# A minibinder against UPF0102 protein C0603_09020

The starting design is a small helical binder that meets the bacterial UPF0102 protein C0603_09020 through its second and third helices and a loop leading into them.

Target sequence: MSLLFGNKGEKKATDFLKKKGYKLLDKNYRCKYGEIDIIMEIGDILVFIEVKARSSEKYGLGYESVTTSKQEKLLKTAQTYMSENGERAARFDVVSIDGDKITHIENAF

Starting binder sequence: MSEAEEFVEYFRENGPFSVTLYVEYEKLLETATPEEARALRRVVKEELAKKLERVRREERRALGEEDEEEQ

Modelled complex:
Amino acid sequence: MSLLFGNKGEKKATDFLKKKGYKLLDKNYRCKYGEIDIIMEIGDILVFIEVKARSSEKYGLGYESVTTSKQEKLLKTAQTYMSENGERAARFDVVSIDGDKITHIENAF
Amino acid sequence: MSEAEEFVEYFRENGPFSVTLYVEYEKLLETATPEEARALRRVVKEELAKKLERVRREERRALGEEDEEEQ
């Protein structure tokens, strides 16, 4: 099992968002539908975050583009979190990391 | 007077909280007829795909890979 290195991108994203005023609620939340990398809040808004860390591969060859099926699994996972923790206004963001460049896309899906 | 058409308008008017709107979509499926459910799934799938395409475009723009859009 060599999946431990993936947390470097998540830590960068978490630190970046904390500086913007977001508060961390959970990391690597899992349920039967899937997993969400980071869960935070800003004000009264619950924010689910997918972290995309790209090293040197521009398009992630062999990477299948995120499909509506994967997107739906992420949204179902977010719904499950809310059923356990209370319904709130919620959105899903993407944080893309390419080396030192961090791009935050709000309400991505 | 389709439920799918009403949901699409609601989705567009309620803006940025796609997770919230996905929760509403799941609730609509609970009472939908088979025909309504199929229409709802199609519309939601199309709108989510549009959001994903926007994200990929914004990522490329932020990385400077397409600085100017040629029209």

On binder helix 2, Val19 sits among the target's Phe48, Leu75, Ala90, Arg91 and Phe92, while Tyr22 and Val23 lean on target Leu75 and Gln79. Binder helix 3 runs from the target's Thr68 and Gln71, past the loop holding Asn107 and Phe109, to the strands around Ile105. Binder Lys27 and Glu59 form salt bridges with target Glu87 and Lys52, respectively.

All structures and binding effects here are computed estimates, and none has been tested experimentally. Each mutant is compared with the baseline, the best design so far, and every swap is in the binder.

## The two helices and the loop

Val23Thr + Leu52Glu is predicted to be tolerated, with about the same standing as the baseline, which stays. Thr23 hydrogen-bonds to target Gln79, where valine only packed. Glu52 keeps leucine's contact with target Val66, loses Thr67 and gains a hydrogen bond to Ser65. The new polar contacts may offset the lost packing.

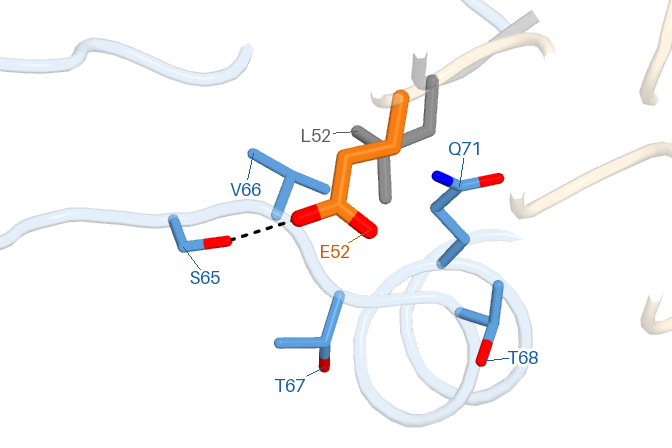
Leu52Glu beside target Ser65, Val66, Thr67, Thr68 and Gln71, with the old side chain gray, the new one orange and target residues blue. Throughout, dashed lines are the polar contacts of just the one model drawn; the text counts only contacts that most of the models share.

Pro16Lys + Glu47Gln comes out level in the prediction and is not kept. The loop proline only grazes target Arg91 and Asn107, and lysine finds no lasting partner. Position 47, on helix 3, has none with either side chain, so little is at stake directly.

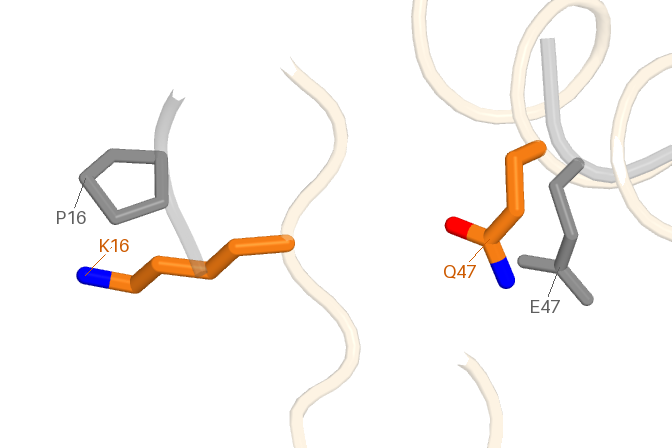
Pro16Lys + Glu47Gln, with the old binder laid onto the new pose and no target residue near enough to draw.

Glu26Gln + Lys51Trp is predicted to be damaging and is dropped. In the baseline, Glu26 brushes target Lys76 and Gln79, and Lys51 lies against target Phe109. The mutant has no reliable placement on the target. A bulky indole may fit poorly where a flexible lysine lay, but the swaps cannot be separated here.

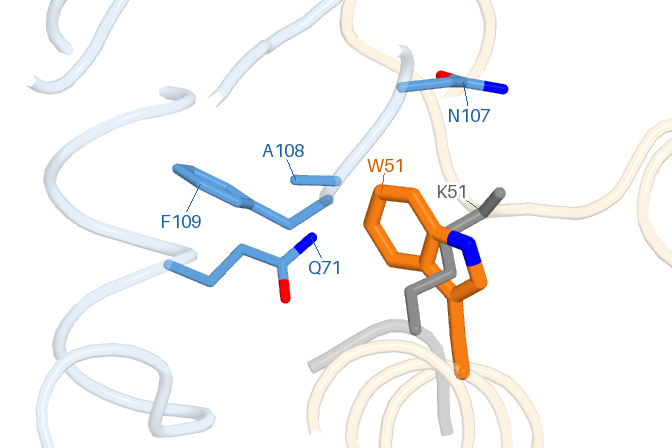
Lys51Trp with target Gln71, Asn107, Ala108 and Phe109.

Tyr22Trp + Glu58Asp also scores below the baseline. Tyr22 normally rests on target Leu75, and Glu58 on target Ile105. A larger ring or a shorter acid could disturb that packing, though the model is too uncertain about the pose to show either.

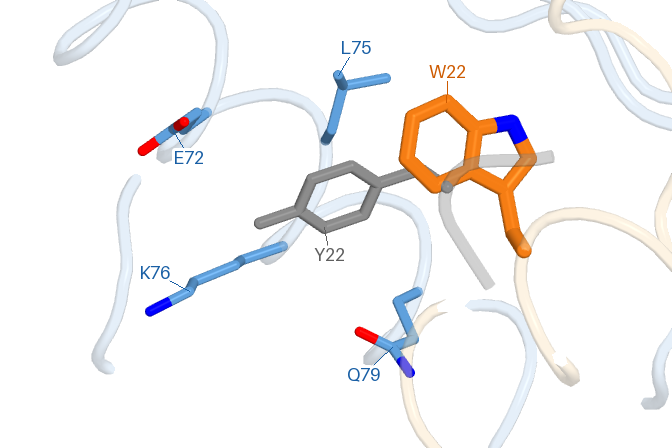
Tyr22Trp, laid onto the earlier design's pose, with target Glu72, Leu75, Lys76 and Gln79.

With Val19Tyr + Leu52Val, the modelled interface deteriorates, and no dependable pose emerges. Tyrosine may overfill the largely hydrophobic site around Val19, while valine may fall short of target Val66 and Thr67, which Leu52 reaches. Either could be responsible.

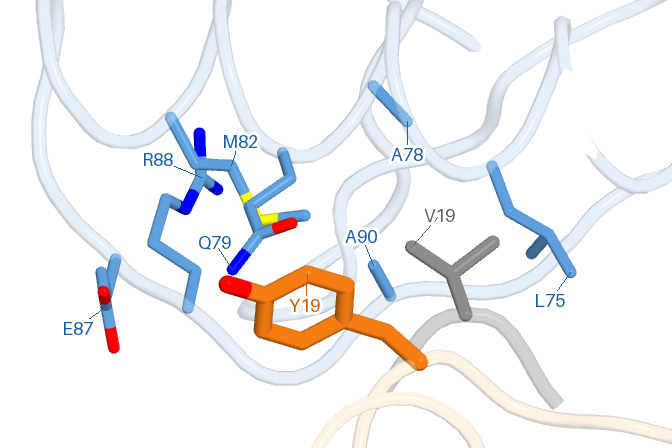
Val19Tyr with target Leu75, Ala78, Gln79, Met82, Glu87, Arg88 and Ala90.

Lys51Val + Arg56Gln is computed to be unfavorable. Both swaps remove a positive charge from helix 3, where Lys51 packs against target Phe109 and Arg56 only skims target Tyr63 and Ser65. The mutant cannot be placed with confidence, so its contacts offer no explanation.

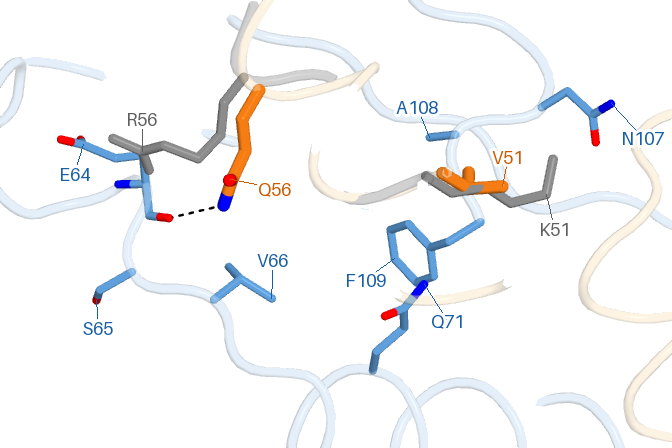
Lys51Val + Arg56Gln with target Glu64, Ser65, Val66, Gln71, Asn107, Ala108 and Phe109.

Tyr22Leu comes out behind in the prediction, leaving the starting design as the baseline. Its pose is uncertain too, but a lone swap pins the loss on this position. Hydrophobic character alone seems insufficient beside target Leu75, and tyrosine's flat ring or its hydroxyl may be needed.

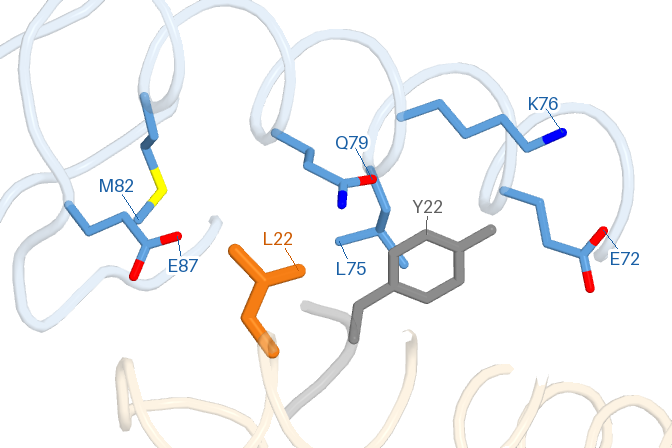
Tyr22Leu, laid onto the earlier design's pose, with target Glu72, Leu75, Lys76, Gln79, Met82 and Glu87.

## Around target Asn107 and Gln79

Pro16Glu + Glu26Gln is predicted to be strongly advantageous and becomes the baseline. Glu16 hydrogen-bonds to target Asn107, which proline hardly reached, and Gln26 settles against target Gln79. The backbone of binder Phe17 and the side chain of Lys51 also gain hydrogen bonds to Asn107, although Phe17 leaves target Ile45 and binder Ser18 loses its bond to target Phe109.

This network around Asn107 plausibly helps anchor the loop, but neither swap can take sole credit. The result also suggests that tryptophan was the liability in Glu26Gln + Lys51Trp.

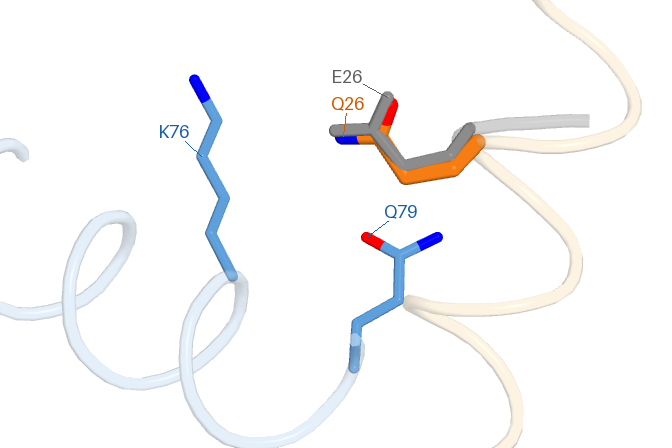
Glu26Gln with target Lys76 and Gln79.

Asn14Gly scores above the new baseline and is carried forward. Neither residue at this loop position holds a steady contact with the target, and binder Val23 even loses a recently gained contact with target Met82. The contacts do not explain the gain; glycine may simply let the loop turn more comfortably.

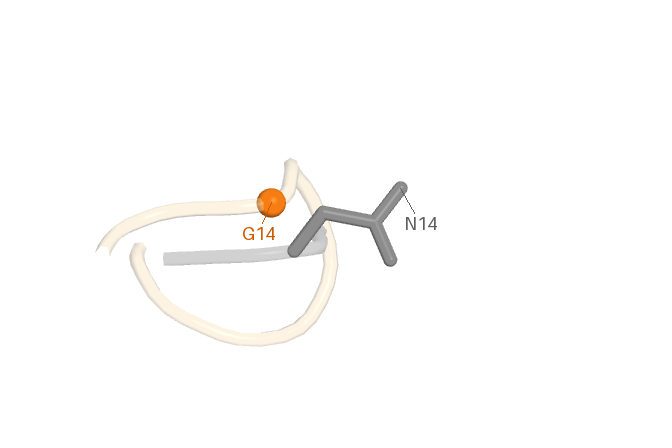
Asn14Gly, with no target residue near enough to draw.

Phe17Tyr + Val23Ile falls far behind in the prediction and is discarded. Tyr17 packs against target Ile45 and loses the backbone bond to Asn107, while Ile23 reaches target Met82 as well as Gln79. Binder Glu16 and Lys51 also let go of Asn107, and Gln26 leaves Gln79. The added packing apparently cannot repay the loss of that network, whichever swap causes it.

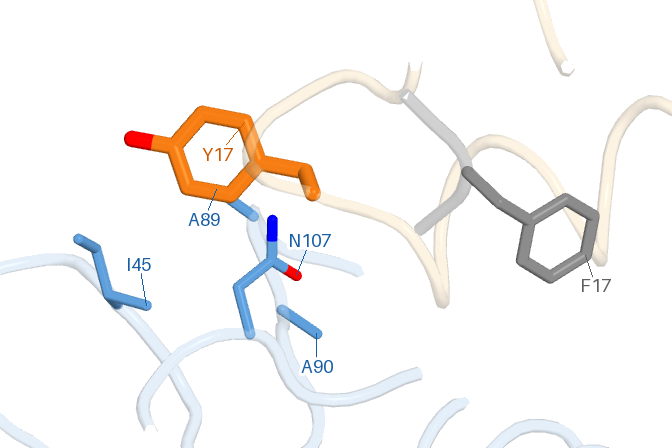
Phe17Tyr, with the old binder laid onto the new pose, beside target Ile45, Ala89, Ala90 and Asn107.

## Helix 3 and its neighbors across the interface

With Leu48Phe + Ala49Arg, the modelled interface improves, and both swaps join the baseline. Leucine packed against target Gln71 and Leu75, with a backbone hydrogen bond to Gln71. Phenylalanine loses that bond but spreads across Thr68, Gln71, Glu72 and Leu75 on the target helix. Arg49 only grazes Thr68, where alanine had no steady contact, so the broad ring is the likelier contributor, though it is not tested alone.

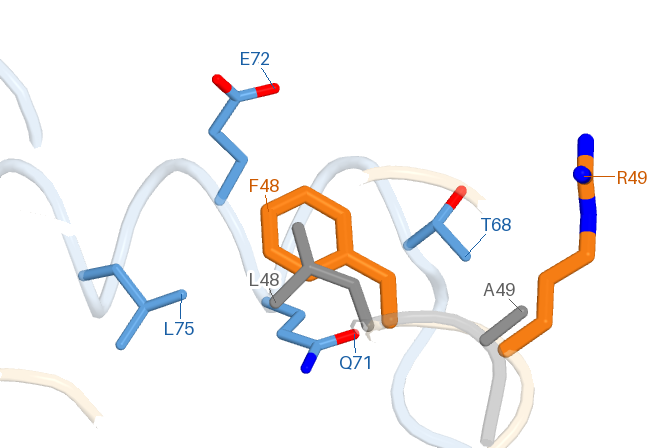
Leu48Phe + Ala49Arg with target Thr68, Gln71, Glu72 and Leu75.

Ala62Ser + Leu63Met makes no clear difference to the prediction, and the baseline stands. Ser62 retains the backbone bond to target Lys101 but loses alanine's packing on Thr103. Met63 stays against target Arg54 and Tyr63, trading Asp98 for Gly62. This end of helix 3 seems to accept modest changes.

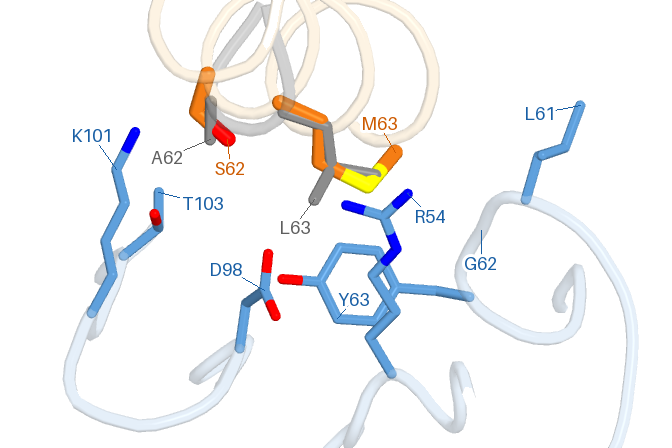
Ala62Ser + Leu63Met with target Arg54, Leu61, Gly62, Tyr63, Asp98, Lys101 and Thr103.

Thr20Val + Phe48Asp is computed to be highly unfavorable, and the binder shifts on the target. Valine lacks the hydroxyl that bonds Thr20 to the backbone of target Ala90, and packs on target Phe92 instead. Asp48 abandons the target helix for a hydrogen bond to Ser65. Binder Val19 loses target Ala90 and Arg91, and Tyr22 loses a hydrogen bond to target Glu72. Removing a polar anchor and a broad ring together probably lets the binder slide.

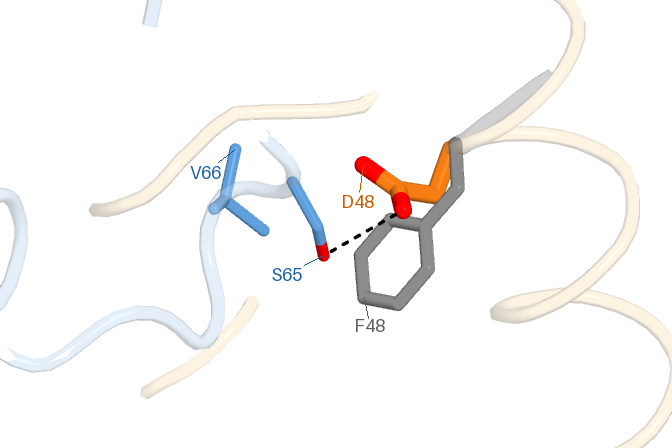
Phe48Asp, with the old binder laid onto the new pose, beside target Ser65 and Val66.

Gln26Glu + Phe48Leu, which restores two starting residues, scores far below the baseline. Glu26 still touches target Gln79 but puts a negative charge near target Glu72. Leu48 regains the backbone bond to target Gln71 yet no longer covers Glu72. Repulsion and reduced packing may both contribute.

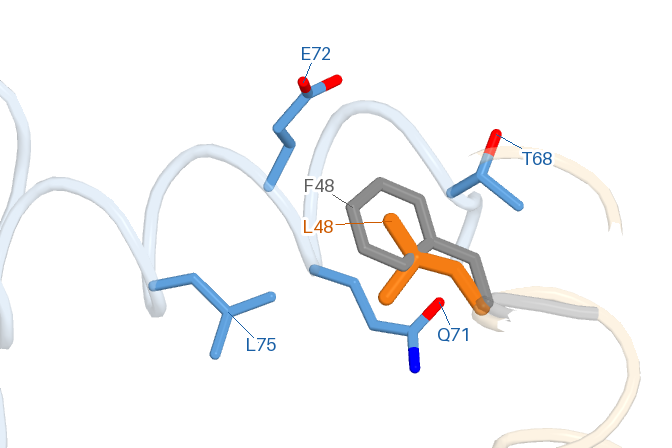
Phe48Leu with target Thr68, Gln71, Glu72 and Leu75.

Glu16Gln + Leu52Asp is predicted to be severely damaging. Gln16 preserves the hydrogen bond to target Asn107, which points suspicion at position 52. In the baseline, Leu52 nestles among target Val66, Thr67, Thr68, Gln71 and Phe109, whereas aspartate scarcely reaches Val66 and Gln71. Binder Arg56 also loses its bond to the Val66 backbone. Since glutamate was tolerated here in an earlier pair, side-chain length may matter more than charge alone.

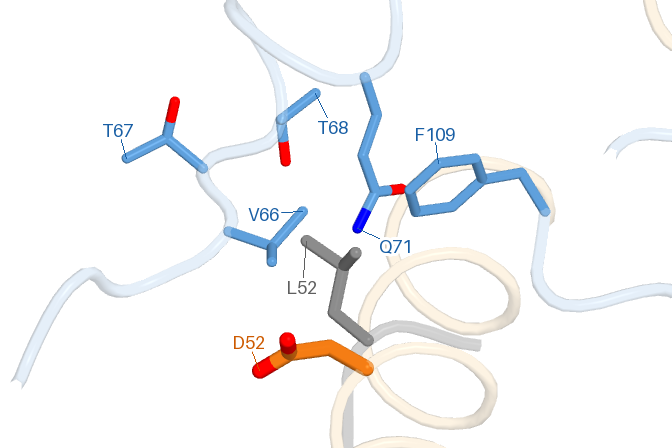
Leu52Asp with target Val66, Thr67, Thr68, Gln71 and Phe109.

## Beside target Ala108 and Phe109

With Lys51Phe, the modelled interface deteriorates sharply and no trustworthy pose remains. Baseline Lys51 lays its carbon chain along target Ala108 and Phe109 while its amine bonds to the backbone of Asn107. A rigid ring cannot make that bond and may crowd the site.

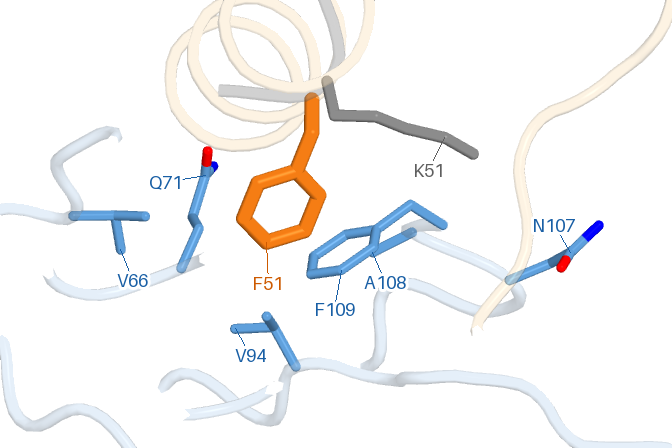
Lys51Phe with target Val66, Gln71, Val94, Asn107, Ala108 and Phe109.

Lys51Ala likewise comes out far behind in the prediction and is not kept. Alanine still touches target Phe109 but loses Ala108 and the Asn107 bond, and binder Leu52 slips off Phe109. Crowding cannot explain a loss with so small a residue. Together with the tryptophan, valine and phenylalanine mutants, this suggests that the site needs both lysine's reach and its polar tip.

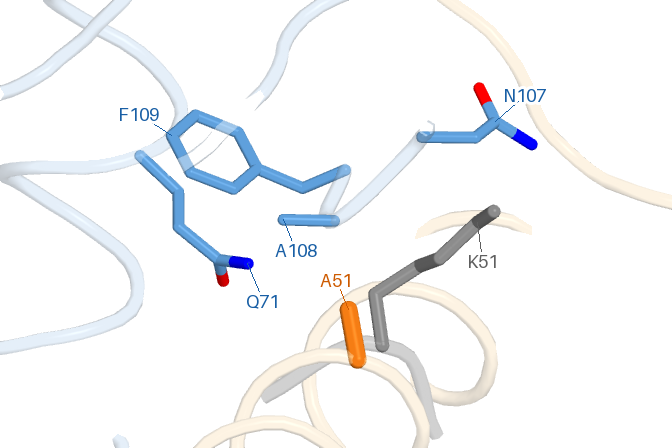
Lys51Ala with target Gln71, Asn107, Ala108 and Phe109.

## The resulting design

The best design carries Asn14Gly + Pro16Glu + Glu26Gln + Leu48Phe + Ala49Arg. It scores far above the start in the prediction, and its interface is modelled with confidence.

Final binder sequence: MSEAEEFVEYFREGGEFSVTLYVEYQKLLETATPEEARALRRVVKEEFRKKLERVRREERRALGEEDEEEQ

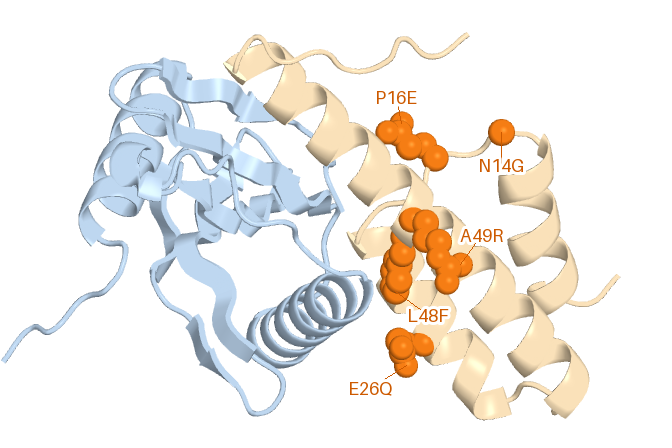
The whole final complex, with the target pale blue, the binder pale orange and side chains that differ from the start as orange spheres.

## What the target wants

Around target Asn107, the predictions favor hydrogen bonds from binder Glu16, the Phe17 backbone and Lys51. Lysine has the clearest support, since both smaller and aromatic replacements fare poorly. Glycine is preferred to asparagine at nearby binder position 14.

Along the target helix from Thr68 to Gln79, they favor tyrosine at binder position 22, phenylalanine at 48 and neutral glutamine at 26, with leucine at 52 reaching toward target Val66 and Phe109. Compact Val19 and the hydroxyl of Thr20 appear to suit the site around target Ala90. Apart from position 22, these preferences rest on paired swaps. The salt bridges from binder Lys27 and Glu59 persist in the final model but are never varied.

The predictions argue against short side chains at binder positions 48 and 52, an acid at 26 near target Glu72, a large ring at 19, and changes that pull the loop from Asn107. Binder positions 47, 62 and 63 look the most forgiving.